# Fitting an antibody to an anti-sigma factor antagonist

The binder, an antibody Fv, covers a patch of helices and adjoining loops on the anti-sigma factor antagonist of Candidatus Venteria ishoeyi. All structures and binding effects here are inferred by computation, not observed.

Target sequence: MKFHYEQHGNIDLVALSGQLVMANASEIREALKPIIEAGQGKLILNLADVNFMDSSGLSVLISALKAIREKQGEVVLTQITGSVQALIELTQLHQVFKLFADDPAALAYFQNLP

Starting binder: VH: EVQLVQSGAEVKKPGESLKISCKGSGYFLDDDFIHWVRQAPGQRLEWMGSILVLTNKPAYNQKFKDRFVFSLDTSVSTAYLQISSLKAEDTAVYYCARDLGDGDIYWGQGTTVTVSS VL: DIQMTQSPSSVSASVGDRVTITCSASQGIYSSLNWYQQKPGKAPKLLIYHASSLHSGVPSRFSGSGSGTDFTLTISSLQPEDFATYYCQYNNVVLGTFGGGTKLEIK

Folding the sequences together gives this model.
């Protein structure tokens, strides 16, 4: 599992790659925590290269959502594909997370908020 | 402590309906999944589907998309399985299981359902 | 769909024996596999999660190994209370597929 972080102004962008599963969920959760604490409540999670996810992986996404909502912020997901997209849709998490086709669309969304 | 207590055994006739309850001893957490699993006599365990507490929306195994309805009432920490238009092949023990997302899975004691004419 | 194949379907062994049960997935599932013990008339009891992690309160004579497609449950010194049926399960949230079970009988 790889973790890549960039800042775009006051927007935090994190790209994950590989499998988001029980074996690495705690590590990713711990890496996201300081980013959310230090950020301005605008988080993009790019999942383009995440090809597998279990319940522990979903728990990471939900914990990020809860943490950012405590700051009155929002986390959005980009580039979900394959089995991960099917899982998000079947669990109805697409009604909880905003999904964007790519990072530029998510960046535009955050940049254009009132 | 995590405990799941299910409602008692049911004896039904084909065409009837039933609703099994599964009560947790504590609050359900947003990232919990409540699974439903059945076991017909002498058969393997069969996953029917699950419901994510956060969304309160079920996901069904394709085999169980018809006649089976999962629901939650988080105010009383209870999950429900409703089965309509019962058939003889619905005879089984039905389990609920709480998946905590950290590897821990806790099972209810099971509800025996017998469907016969 | 991912199929889980357990073998053997049954095993007969004596107290003190080392018992090995295997589970194979039709596709790679990384380490997303649980092992359960089920006694007649009882709910399954989680023994091993994430292929090799021992669940709280489970005796250390139980161990799990494997990843990818091939997984093993081992009981290092069989006890009388270990007489049960054992199931593997692919534990993906949407696809909770179980193996066919292995019935462990005491000689």
């Amino acid at each position: 599992m790889k973790f890549h972080y960039e800042q775009h102004g006051n927007i935090d962008l994190v790209a994950l790659s590989g499998q988001l599963v029980m074996a690495n969920a705690s590590e990713i959760r711990e890496a996201l925590k300081p980013i959310i604490e230090a950020g301005q409540g605008k988080l993009i999670l790019n999942l383009a290269d995440v090809n597998f996810m279990d319940s522990s992986g979903l728990s990471v996404l939900i914990s990020a959502l809860k943490a950012i909502r405590e700051k009155q912020g929002e986390v959005v997901l980009t580039q979900i594909t394959g089995s991960v997209q099917a899982l998000i849709e079947l669990t109805q998490l697409h009604q909880v997370f905003k999904l964007f086709a790519d990072d530029p669309a998510a960046l535009a969304y955050f940049q254009n908020l009132p | 402590e995590v405990q799941l207590v299910q409602s008692g055994a049911e004896v039904k006739k084909p065409g009837e309906s039933l609703k099994i309850s599964c009560k947790g001893s504590g609050y359900f957490l947003d990232d919990d999944f409540i699974h439903w699993v059945r076991q017909a006599p002498g058969q393997r365990l069969e996953w029917m589907g699950s419901i994510l507490v956060l969304t309160n929306k079920p996901a069904y195994n394709q085999k169980f998309k018809d006649r089976f309805v999962f629901s939650l009432d988080t105010s009383v920490s209870t999950a429900y399985l409703q089965i309509s238009s019962l058939k003889a092949e619905d005879t089984a023990v039905y389990y609920c299981a709480r998946d905590l997302g950290d590897g821990d899975i806790y099972w209810g004691q099971g509800t025996t359902v017998t469907v016969s004419s | 769909d991912i199929q889980m194949t357990q073998s053997p379907s049954s095993v007969s062994a004596s107290v003190g024996d080392r018992v090995t049960i295997t589970c194979s997935a039709s596709q790679g599932i990384y380490s997303s596999l649980n092992w359960y013990q089920q006694k007649p008339g009882k709910a399954p009891k989680l023994l091993i999660y994430h292929a090799s992690s021992l669940h709280s309160g489970v005796p250390s004579r139980f161990s799990g190994s494997g990843s990818g497609t091939d997984f093993t449950l081992t009981i290092s010194s069989l006890q009388p209370e270990d007489f049960a049926t054992y199931y593997c399960q692919y534990n993906n949230v949407v696809l909770g597929t179980f193996g066919g079970g292995t019935k462990l009988e005491i000689k």

Numbering runs sequentially along each chain, and residues without a heavy-chain or light-chain label belong to the target. Its helices present Ser55, Ser56, Ser59, Ile62, Lys66, Leu87, Leu90, Thr91 and Leu93, while its loops present Met22, Phe52, Met53, Asp54 and Gln92.

Each trial mutates the parent, the best design so far. Mutations carry forward only when the variant is predicted to improve on it.

## Trial 1

Heavy-chain Leu54 packs against Ile62, light-chain Tyr90 against target Phe52, and light-chain Val93 against Ser55. Can a variant with heavy-chain Leu54Val and light-chain Tyr90His/Val93Leu out-bind the parent?

No, it is predicted to fall short. The valine keeps Ile62 and the leucine shifts to Leu87, but the histidine makes no steady contact. Lost aromatic packing may outweigh a new hydrogen bond from the backbone of heavy-chain Pro58 to Gln92.

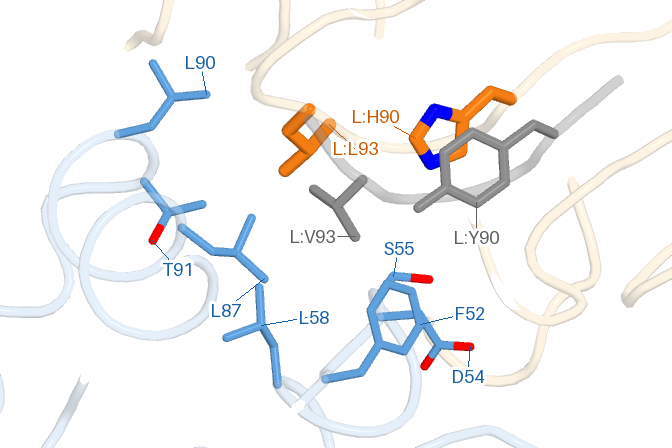
Light-chain Val93Leu/Tyr90His near target Phe52, Ser55 and Leu87, with old side chains gray, new ones orange and target residues blue. Here and below, any dashes link polar atoms that lie close in one sampled model; the text follows the consensus of the predictions, so the two can differ.

## Trial 2

Heavy-chain Leu54 meets Ile62, heavy-chain Lys57 meets Gln92, and heavy-chain Asp102 grazes Met22 and Ser56. Should we worry about heavy-chain Leu54Gln/Lys57Arg/Asp102Glu?

Yes, binding is predicted to worsen sharply. No reliable pose emerges. Polar glutamine may suit Ile62 poorly, but any of the three mutations could be responsible.

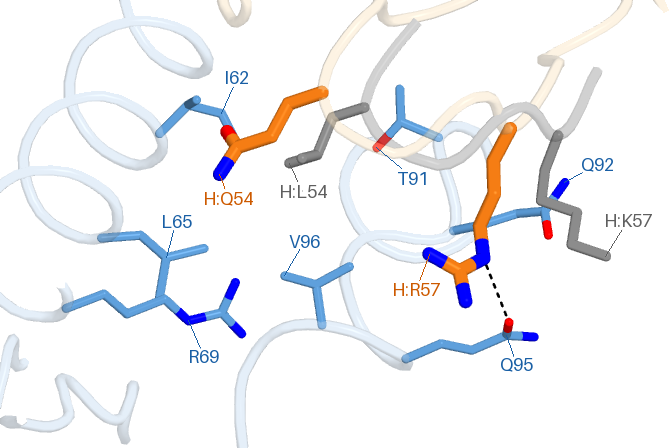
Heavy-chain Leu54Gln/Lys57Arg near target Ile62, Thr91 and Gln92.

## Trial 3

Heavy-chain Leu52, in CDR-H2, rests on Ile62 and Leu93. Is heavy-chain Leu52Arg bad news for binding?

Yes, very bad news in the prediction. The complex cannot be modelled with confidence, probably because these hydrophobic residues offer nothing to compensate a buried charge.

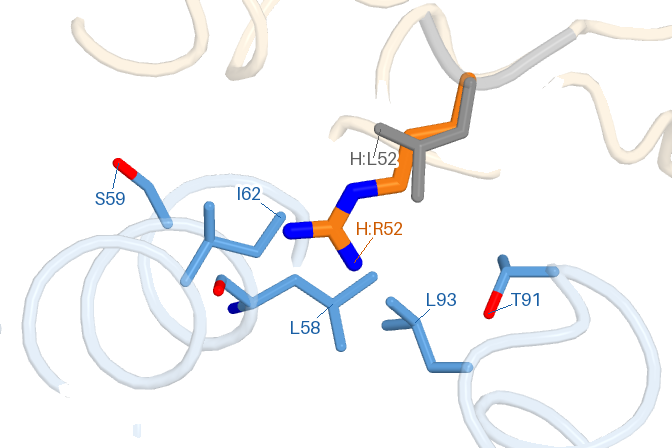
Heavy-chain Leu52Arg, overlaid on the parent's pose, near target Ile62, Thr91 and Leu93.

## Trial 4

Heavy-chain Asn56 has no steady contact with the target. Can heavy-chain Asn56Gly beat the parent?

No, the two roughly tie in predicted binding, and the parent stays. Glycine makes no steady contact either, so this side chain seems to contribute little.

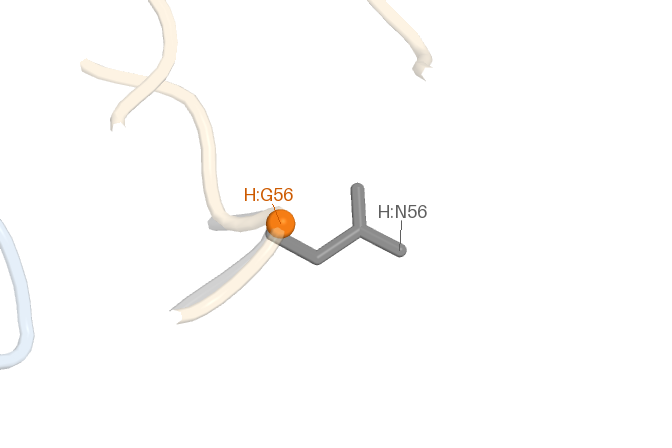
Heavy-chain Asn56Gly, with no target residue close enough to draw.

## Trial 5

Heavy-chain Gly101, in CDR-H3, hydrogen-bonds to Ser56 through its backbone. Might heavy-chain Gly101Ala wreck binding?

No, it is predicted to enhance it, and the variant becomes the parent. The hydrogen bond persists, while heavy-chain Ala59 loses Leu90. The contacts do not explain the gain, though alanine may steady the loop by restricting its backbone.

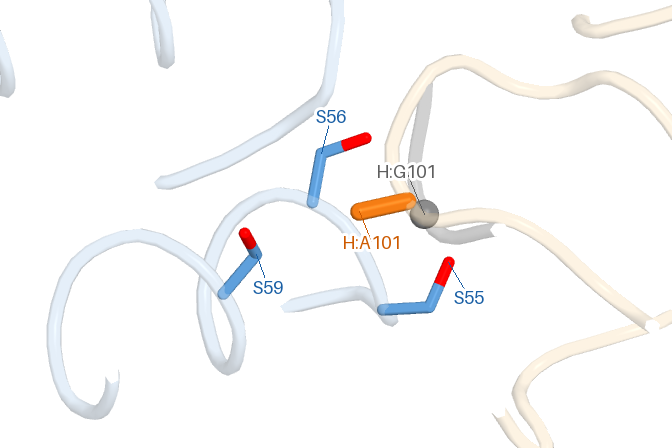
Heavy-chain Gly101Ala beside target Ser55, Ser56 and Ser59.

## Trial 6

Heavy-chain Leu52 touches Ile62 and Leu93, light-chain Ser53 has no steady partner, and light-chain Val94 touches Leu87 and Leu90. Is heavy-chain Leu52Phe with light-chain Ser53Asn/Val94Leu bad for binding?

Yes, predicted binding weakens. The phenylalanine adds Thr91 and the asparagine remains unengaged, but the new leucine holds only Leu90, and heavy-chain Thr55 loses Leu93. These losses may matter, although no single mutation can be blamed.

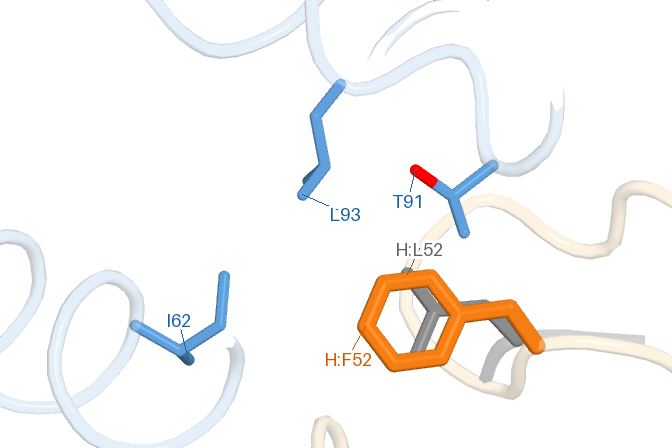
Heavy-chain Leu52Phe against target Ile62, Thr91 and Leu93.

## Trial 7

Light-chain Tyr49, a framework residue, packs against Met22. Can light-chain Tyr49Trp out-bind the parent?

No, it is predicted to bind less well. Tryptophan keeps Met22, and neighbouring light-chain His50 gains Val21. The contacts leave the decline unexplained; the larger ring may fit awkwardly.

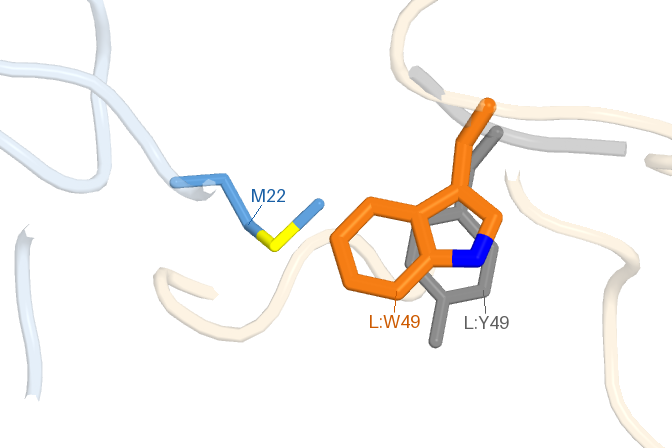
Light-chain Tyr49Trp beside target Met22.

## Trial 8

Heavy-chain Asp30 forms a salt bridge with Lys66, heavy-chain Pro58 brushes Leu90, and heavy-chain Ala101 bonds to Ser56. Is there cause for concern in heavy-chain Asp30Leu/Pro58Lys/Ala101Ile?

Yes, predicted binding drops steeply. The leucine cannot form the salt bridge, and the lysine finds no steady partner. The isoleucine keeps the backbone bond and presses on Ser59, which loses its hydrogen bond to heavy-chain Asp31. Losing both polar links plausibly contributes.

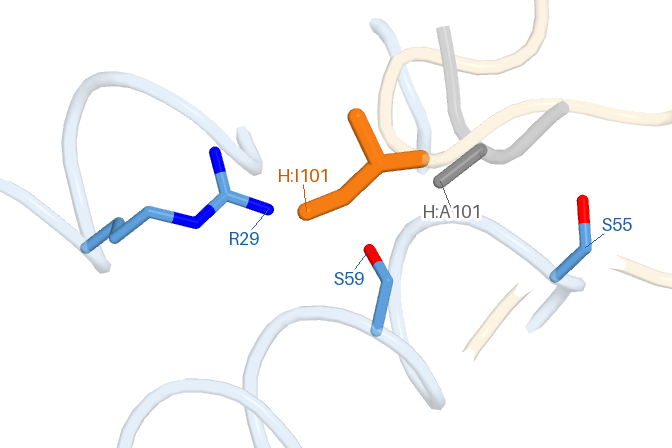
Heavy-chain Ala101Ile near target Arg29, Ser55 and Ser59.

## Trial 9

Heavy-chain Asp30 pairs with Lys66, heavy-chain Asp31 bonds to Ser59, and heavy-chain Leu52 covers Ile62 and Leu93. Does heavy-chain Asp30Glu/Asp31Ser/Leu52Asn spell trouble?

Yes, serious trouble for predicted binding. The pose becomes too uncertain to read contacts. A polar asparagine facing hydrophobic residues is a likely cause, echoing the arginine of trial 3, but the other mutations may contribute.

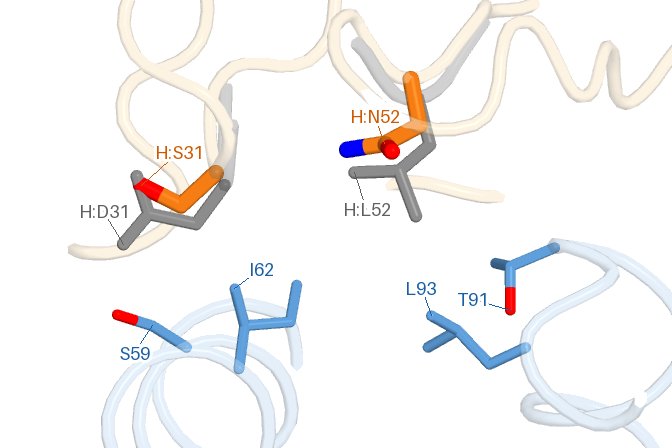
Heavy-chain Asp31Ser/Leu52Asn, overlaid on the parent's pose, near target Ser59, Ile62 and Leu93.

## Trial 10

Heavy-chain Asp102 skims Met22, light-chain Tyr49 packs against it, and light-chain Tyr30 lies on target Gln19 and Phe52. Can heavy-chain Asp102Gly with light-chain Tyr30Leu/Tyr49Arg outdo the parent?

No, it falls short in the prediction. Both light-chain replacements keep their partners, and the glycine adds a backbone hydrogen bond to Ser56, so the contacts give no clear reason. Arginine may suit the nonpolar Met22 less well than tyrosine does.

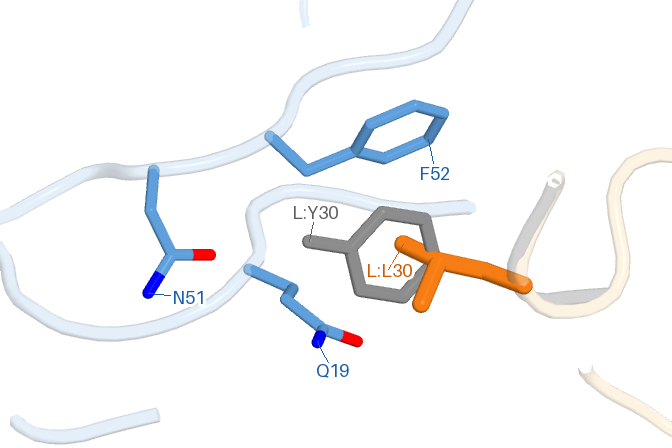
Light-chain Tyr30Leu near target Gln19, Asn51 and Phe52.

## Trial 11

In the current parent, light-chain Asn92 only grazes Leu87. Should light-chain Asn92Tyr worry us?

No, it seems to leave predicted binding about the same, and it is not kept. The tyrosine packs against Ser83 and bonds to its backbone. Meanwhile light-chain His50 loses Met22 and light-chain Val94 loses Leu87, so gains and losses may cancel.

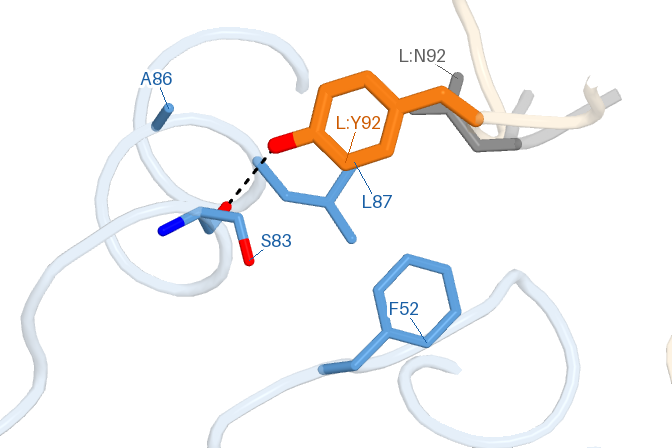
Light-chain Asn92Tyr near target Phe52, Ser83 and Leu87.

## Trial 12

Heavy-chain Leu52 sits on Ile62 and Leu93, light-chain Ser32 brushes target Phe52 and Asp54, and light-chain Asn92 brushes Leu87. Is heavy-chain Leu52Phe with light-chain Ser32Tyr/Asn92Tyr bad news?

No, it is good news for predicted binding, and all three mutations carry forward. The phenylalanine spans Ile62, Thr91 and Leu93. Both tyrosines pack against target Phe52 and Asp54, with light-chain Tyr32 hydrogen-bonding to Asp54 and light-chain Tyr92 to the Met53 backbone. Tyrosine's ring and hydroxyl suit such a mixed nonpolar and polar loop. Since light-chain Asn92Tyr alone changed little, the gain probably needs one or both of its companions.

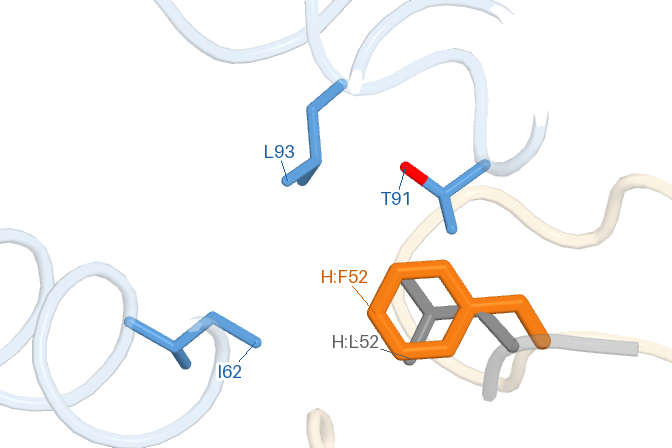
Heavy-chain Leu52Phe among target Ile62, Thr91 and Leu93.

## Trial 13

Heavy-chain Asp31 bonds to Ser59, and light-chain Tyr30 packs against target Phe52. Heavy-chain Thr55 bonds to the Thr91 backbone and touches Gln92 and Leu93. Can heavy-chain Asp31Asn/Thr55Asn with light-chain Tyr30Asn out-bind the parent?

No, it is predicted to fall far short. Heavy-chain Asn31 loses the Ser59 hydrogen bond, heavy-chain Asn55 keeps its bond but sheds its packing, and light-chain Asn30 disengages. These separate losses probably add up.

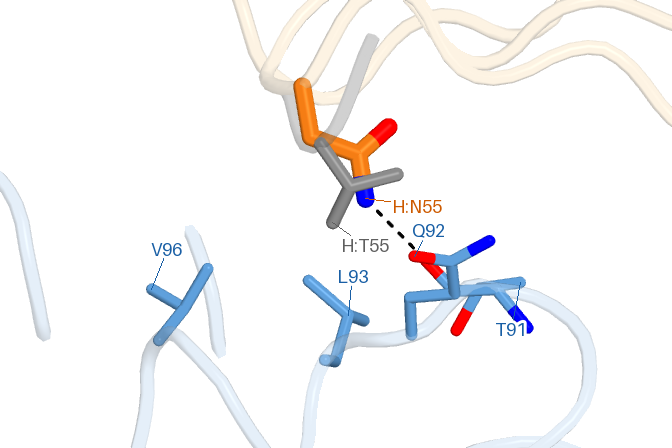
Heavy-chain Thr55Asn near target Thr91, Gln92 and Leu93.

## Trial 14

Heavy-chain Asp31 bonds to Ser59, light-chain Tyr30 touches target Phe52, and light-chain Val94 touches Leu90. Might heavy-chain Asp31Leu with light-chain Tyr30His/Val94Pro damage binding?

Yes, severely, according to the prediction. The histidine and proline keep their partners, but the leucine, though packed against Ser59 and Ile62, has no side-chain group to hydrogen-bond with. Light-chain Val93 also loses Asp54 and Leu87, perhaps because the adjacent proline reshapes CDR-L3.

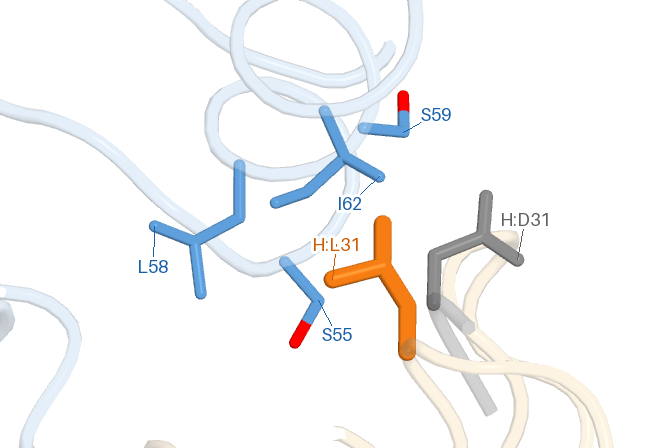
Heavy-chain Asp31Leu near target Ser55, Ser59 and Ile62.

## Trial 15

Heavy-chain Phe52 covers Ile62, Thr91 and Leu93. Light-chain Val93 meets Asp54, Ser55 and Leu87, and light-chain Val94 meets Leu90. Is heavy-chain Phe52Thr with light-chain Val93Leu/Val94Met bad for binding?

Yes, the predicted loss is large. The methionine keeps Leu90 and the leucine gives up Asp54, while the threonine manages only a glancing contact with Thr91. Uncovering Ile62 and Leu93 is probably the main cost.

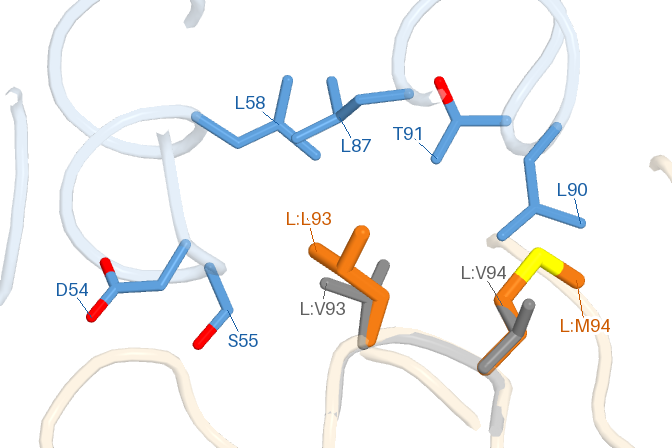
Light-chain Val93Leu/Val94Met near target Asp54, Ser55, Leu87 and Leu90.

## Trial 16

Heavy-chain Phe33 skims Ser55, Leu58 and Thr91, and heavy-chain Ala101 bonds to Ser56. Light-chain Tyr32 packs against target Phe52 and bonds to Asp54. Can heavy-chain Phe33Ile/Ala101Gly with light-chain Tyr32Asn beat the parent?

No, predicted binding is weaker. The pose shifts: the isoleucine packs against Ser55, the glycine bonds to Arg29 instead of Ser56, and the asparagine trades Asp54 for Gln19. Heavy-chain Phe52 also loses Leu93. The smaller side chains may hold the binder in place less firmly.

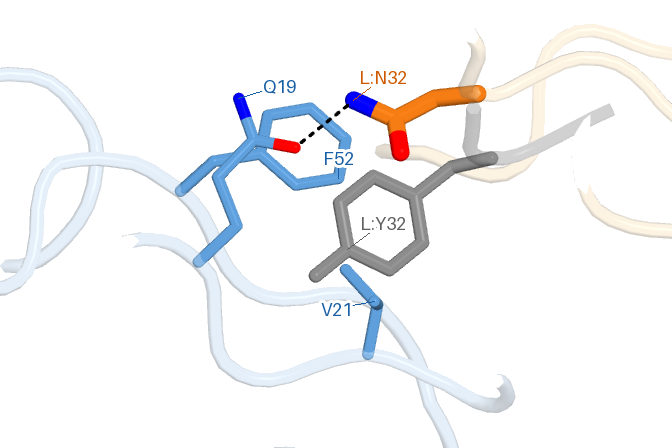
Light-chain Tyr32Asn, with the parent overlaid on the new pose, near target Gln19, Val21 and Phe52.

## Trial 17

Heavy-chain Phe52 lies across Ile62, Thr91 and Leu93. Should we be uneasy about heavy-chain Phe52Val?

Yes, binding is predicted to worsen greatly. Valine retains only Thr91, and extra packing by nearby CDR-H1 does not compensate. This lone mutation suggests that hydrophobicity is not enough: the side chain also needs the reach of leucine or phenylalanine.

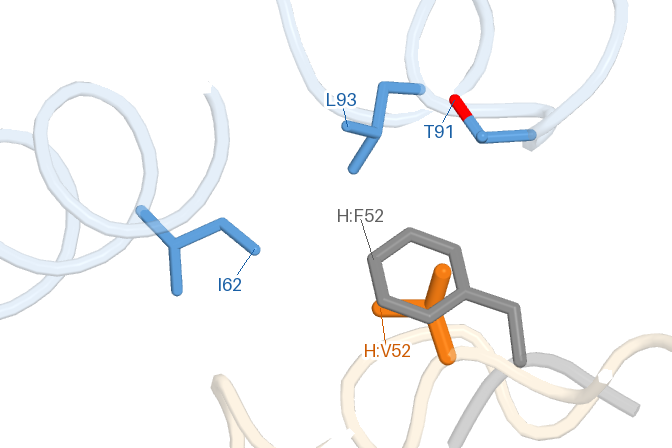
Heavy-chain Phe52Val near target Ile62, Thr91 and Leu93.

## Trial 18

Heavy-chain Gly103 has no steady partner, light-chain Tyr30 touches target Phe52, and light-chain Val94 touches Leu90. Is heavy-chain Gly103Ala with light-chain Tyr30Leu/Val94Glu bad news?

No, predicted binding improves, and all three are kept. The alanine grazes Met22, and both light-chain replacements retain their partners. Heavy-chain Lys57 gains a hydrogen bond to the Leu90 backbone, although heavy-chain Phe52 loses Ile62 and heavy-chain Thr55 loses Leu93. The new bond or a stiffer CDR-H3 may help, but no mutation can be credited individually.

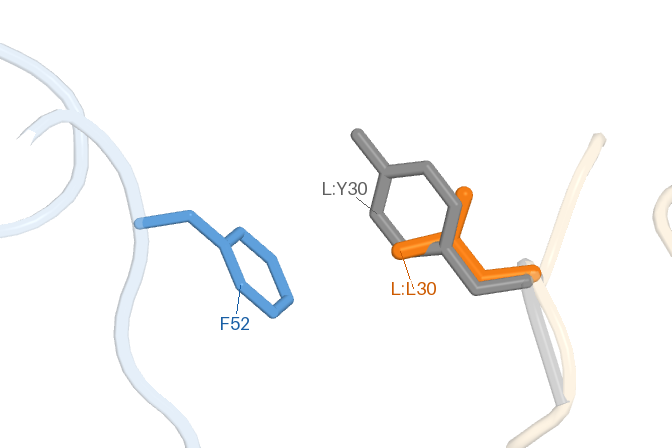
Light-chain Tyr30Leu beside target Phe52.

## What this target wants

The best design comes from trial 18. It carries heavy-chain Leu52Phe/Gly101Ala/Gly103Ala and light-chain Tyr30Leu/Ser32Tyr/Asn92Tyr/Val94Glu, has a confidently modelled interface, and is predicted to bind far better than the starting binder.

Final binder: VH: EVQLVQSGAEVKKPGESLKISCKGSGYFLDDDFIHWVRQAPGQRLEWMGSIFVLTNKPAYNQKFKDRFVFSLDTSVSTAYLQISSLKAEDTAVYYCARDLADADIYWGQGTTVTVSS VL: DIQMTQSPSSVSASVGDRVTITCSASQGILSYLNWYQQKPGKAPKLLIYHASSLHSGVPSRFSGSGSGTDFTLTISSLQPEDFATYYCQYNYVELGTFGGGTKLEIK

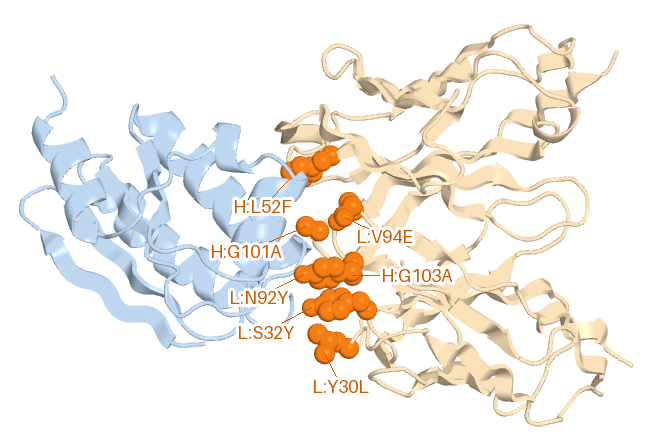
The final complex, with the target pale blue, the binder pale orange and side chains that differ from the start as orange spheres.

On the heavy chain, the predictions most clearly favor a large hydrophobic residue at position 52, facing Ile62, Thr91 and Leu93, and alanine over glycine at 101, whose backbone bonds to Ser56. Less directly, they support aspartates at 30 and 31 for Lys66 and Ser59, leucine at 54 for Ile62, and threonine at 55 and lysine at 57 for the backbone of Thr91 and Leu90.

On the light chain, they favor tyrosines at 32 and 92 together around target Phe52, Met53 and Asp54, and tyrosine at 49 against Met22. Leucine or tyrosine at 30 covers target Phe52, valine at 93 meets Asp54 and Leu87, and glutamate is accommodated at 94 beside Leu90. Most of these preferences rest on combined mutations.

The predictions argue against short, polar or charged residues at heavy-chain 52, tryptophan at light-chain 49, and combinations that sacrifice the polar links to Ser59 and Lys66.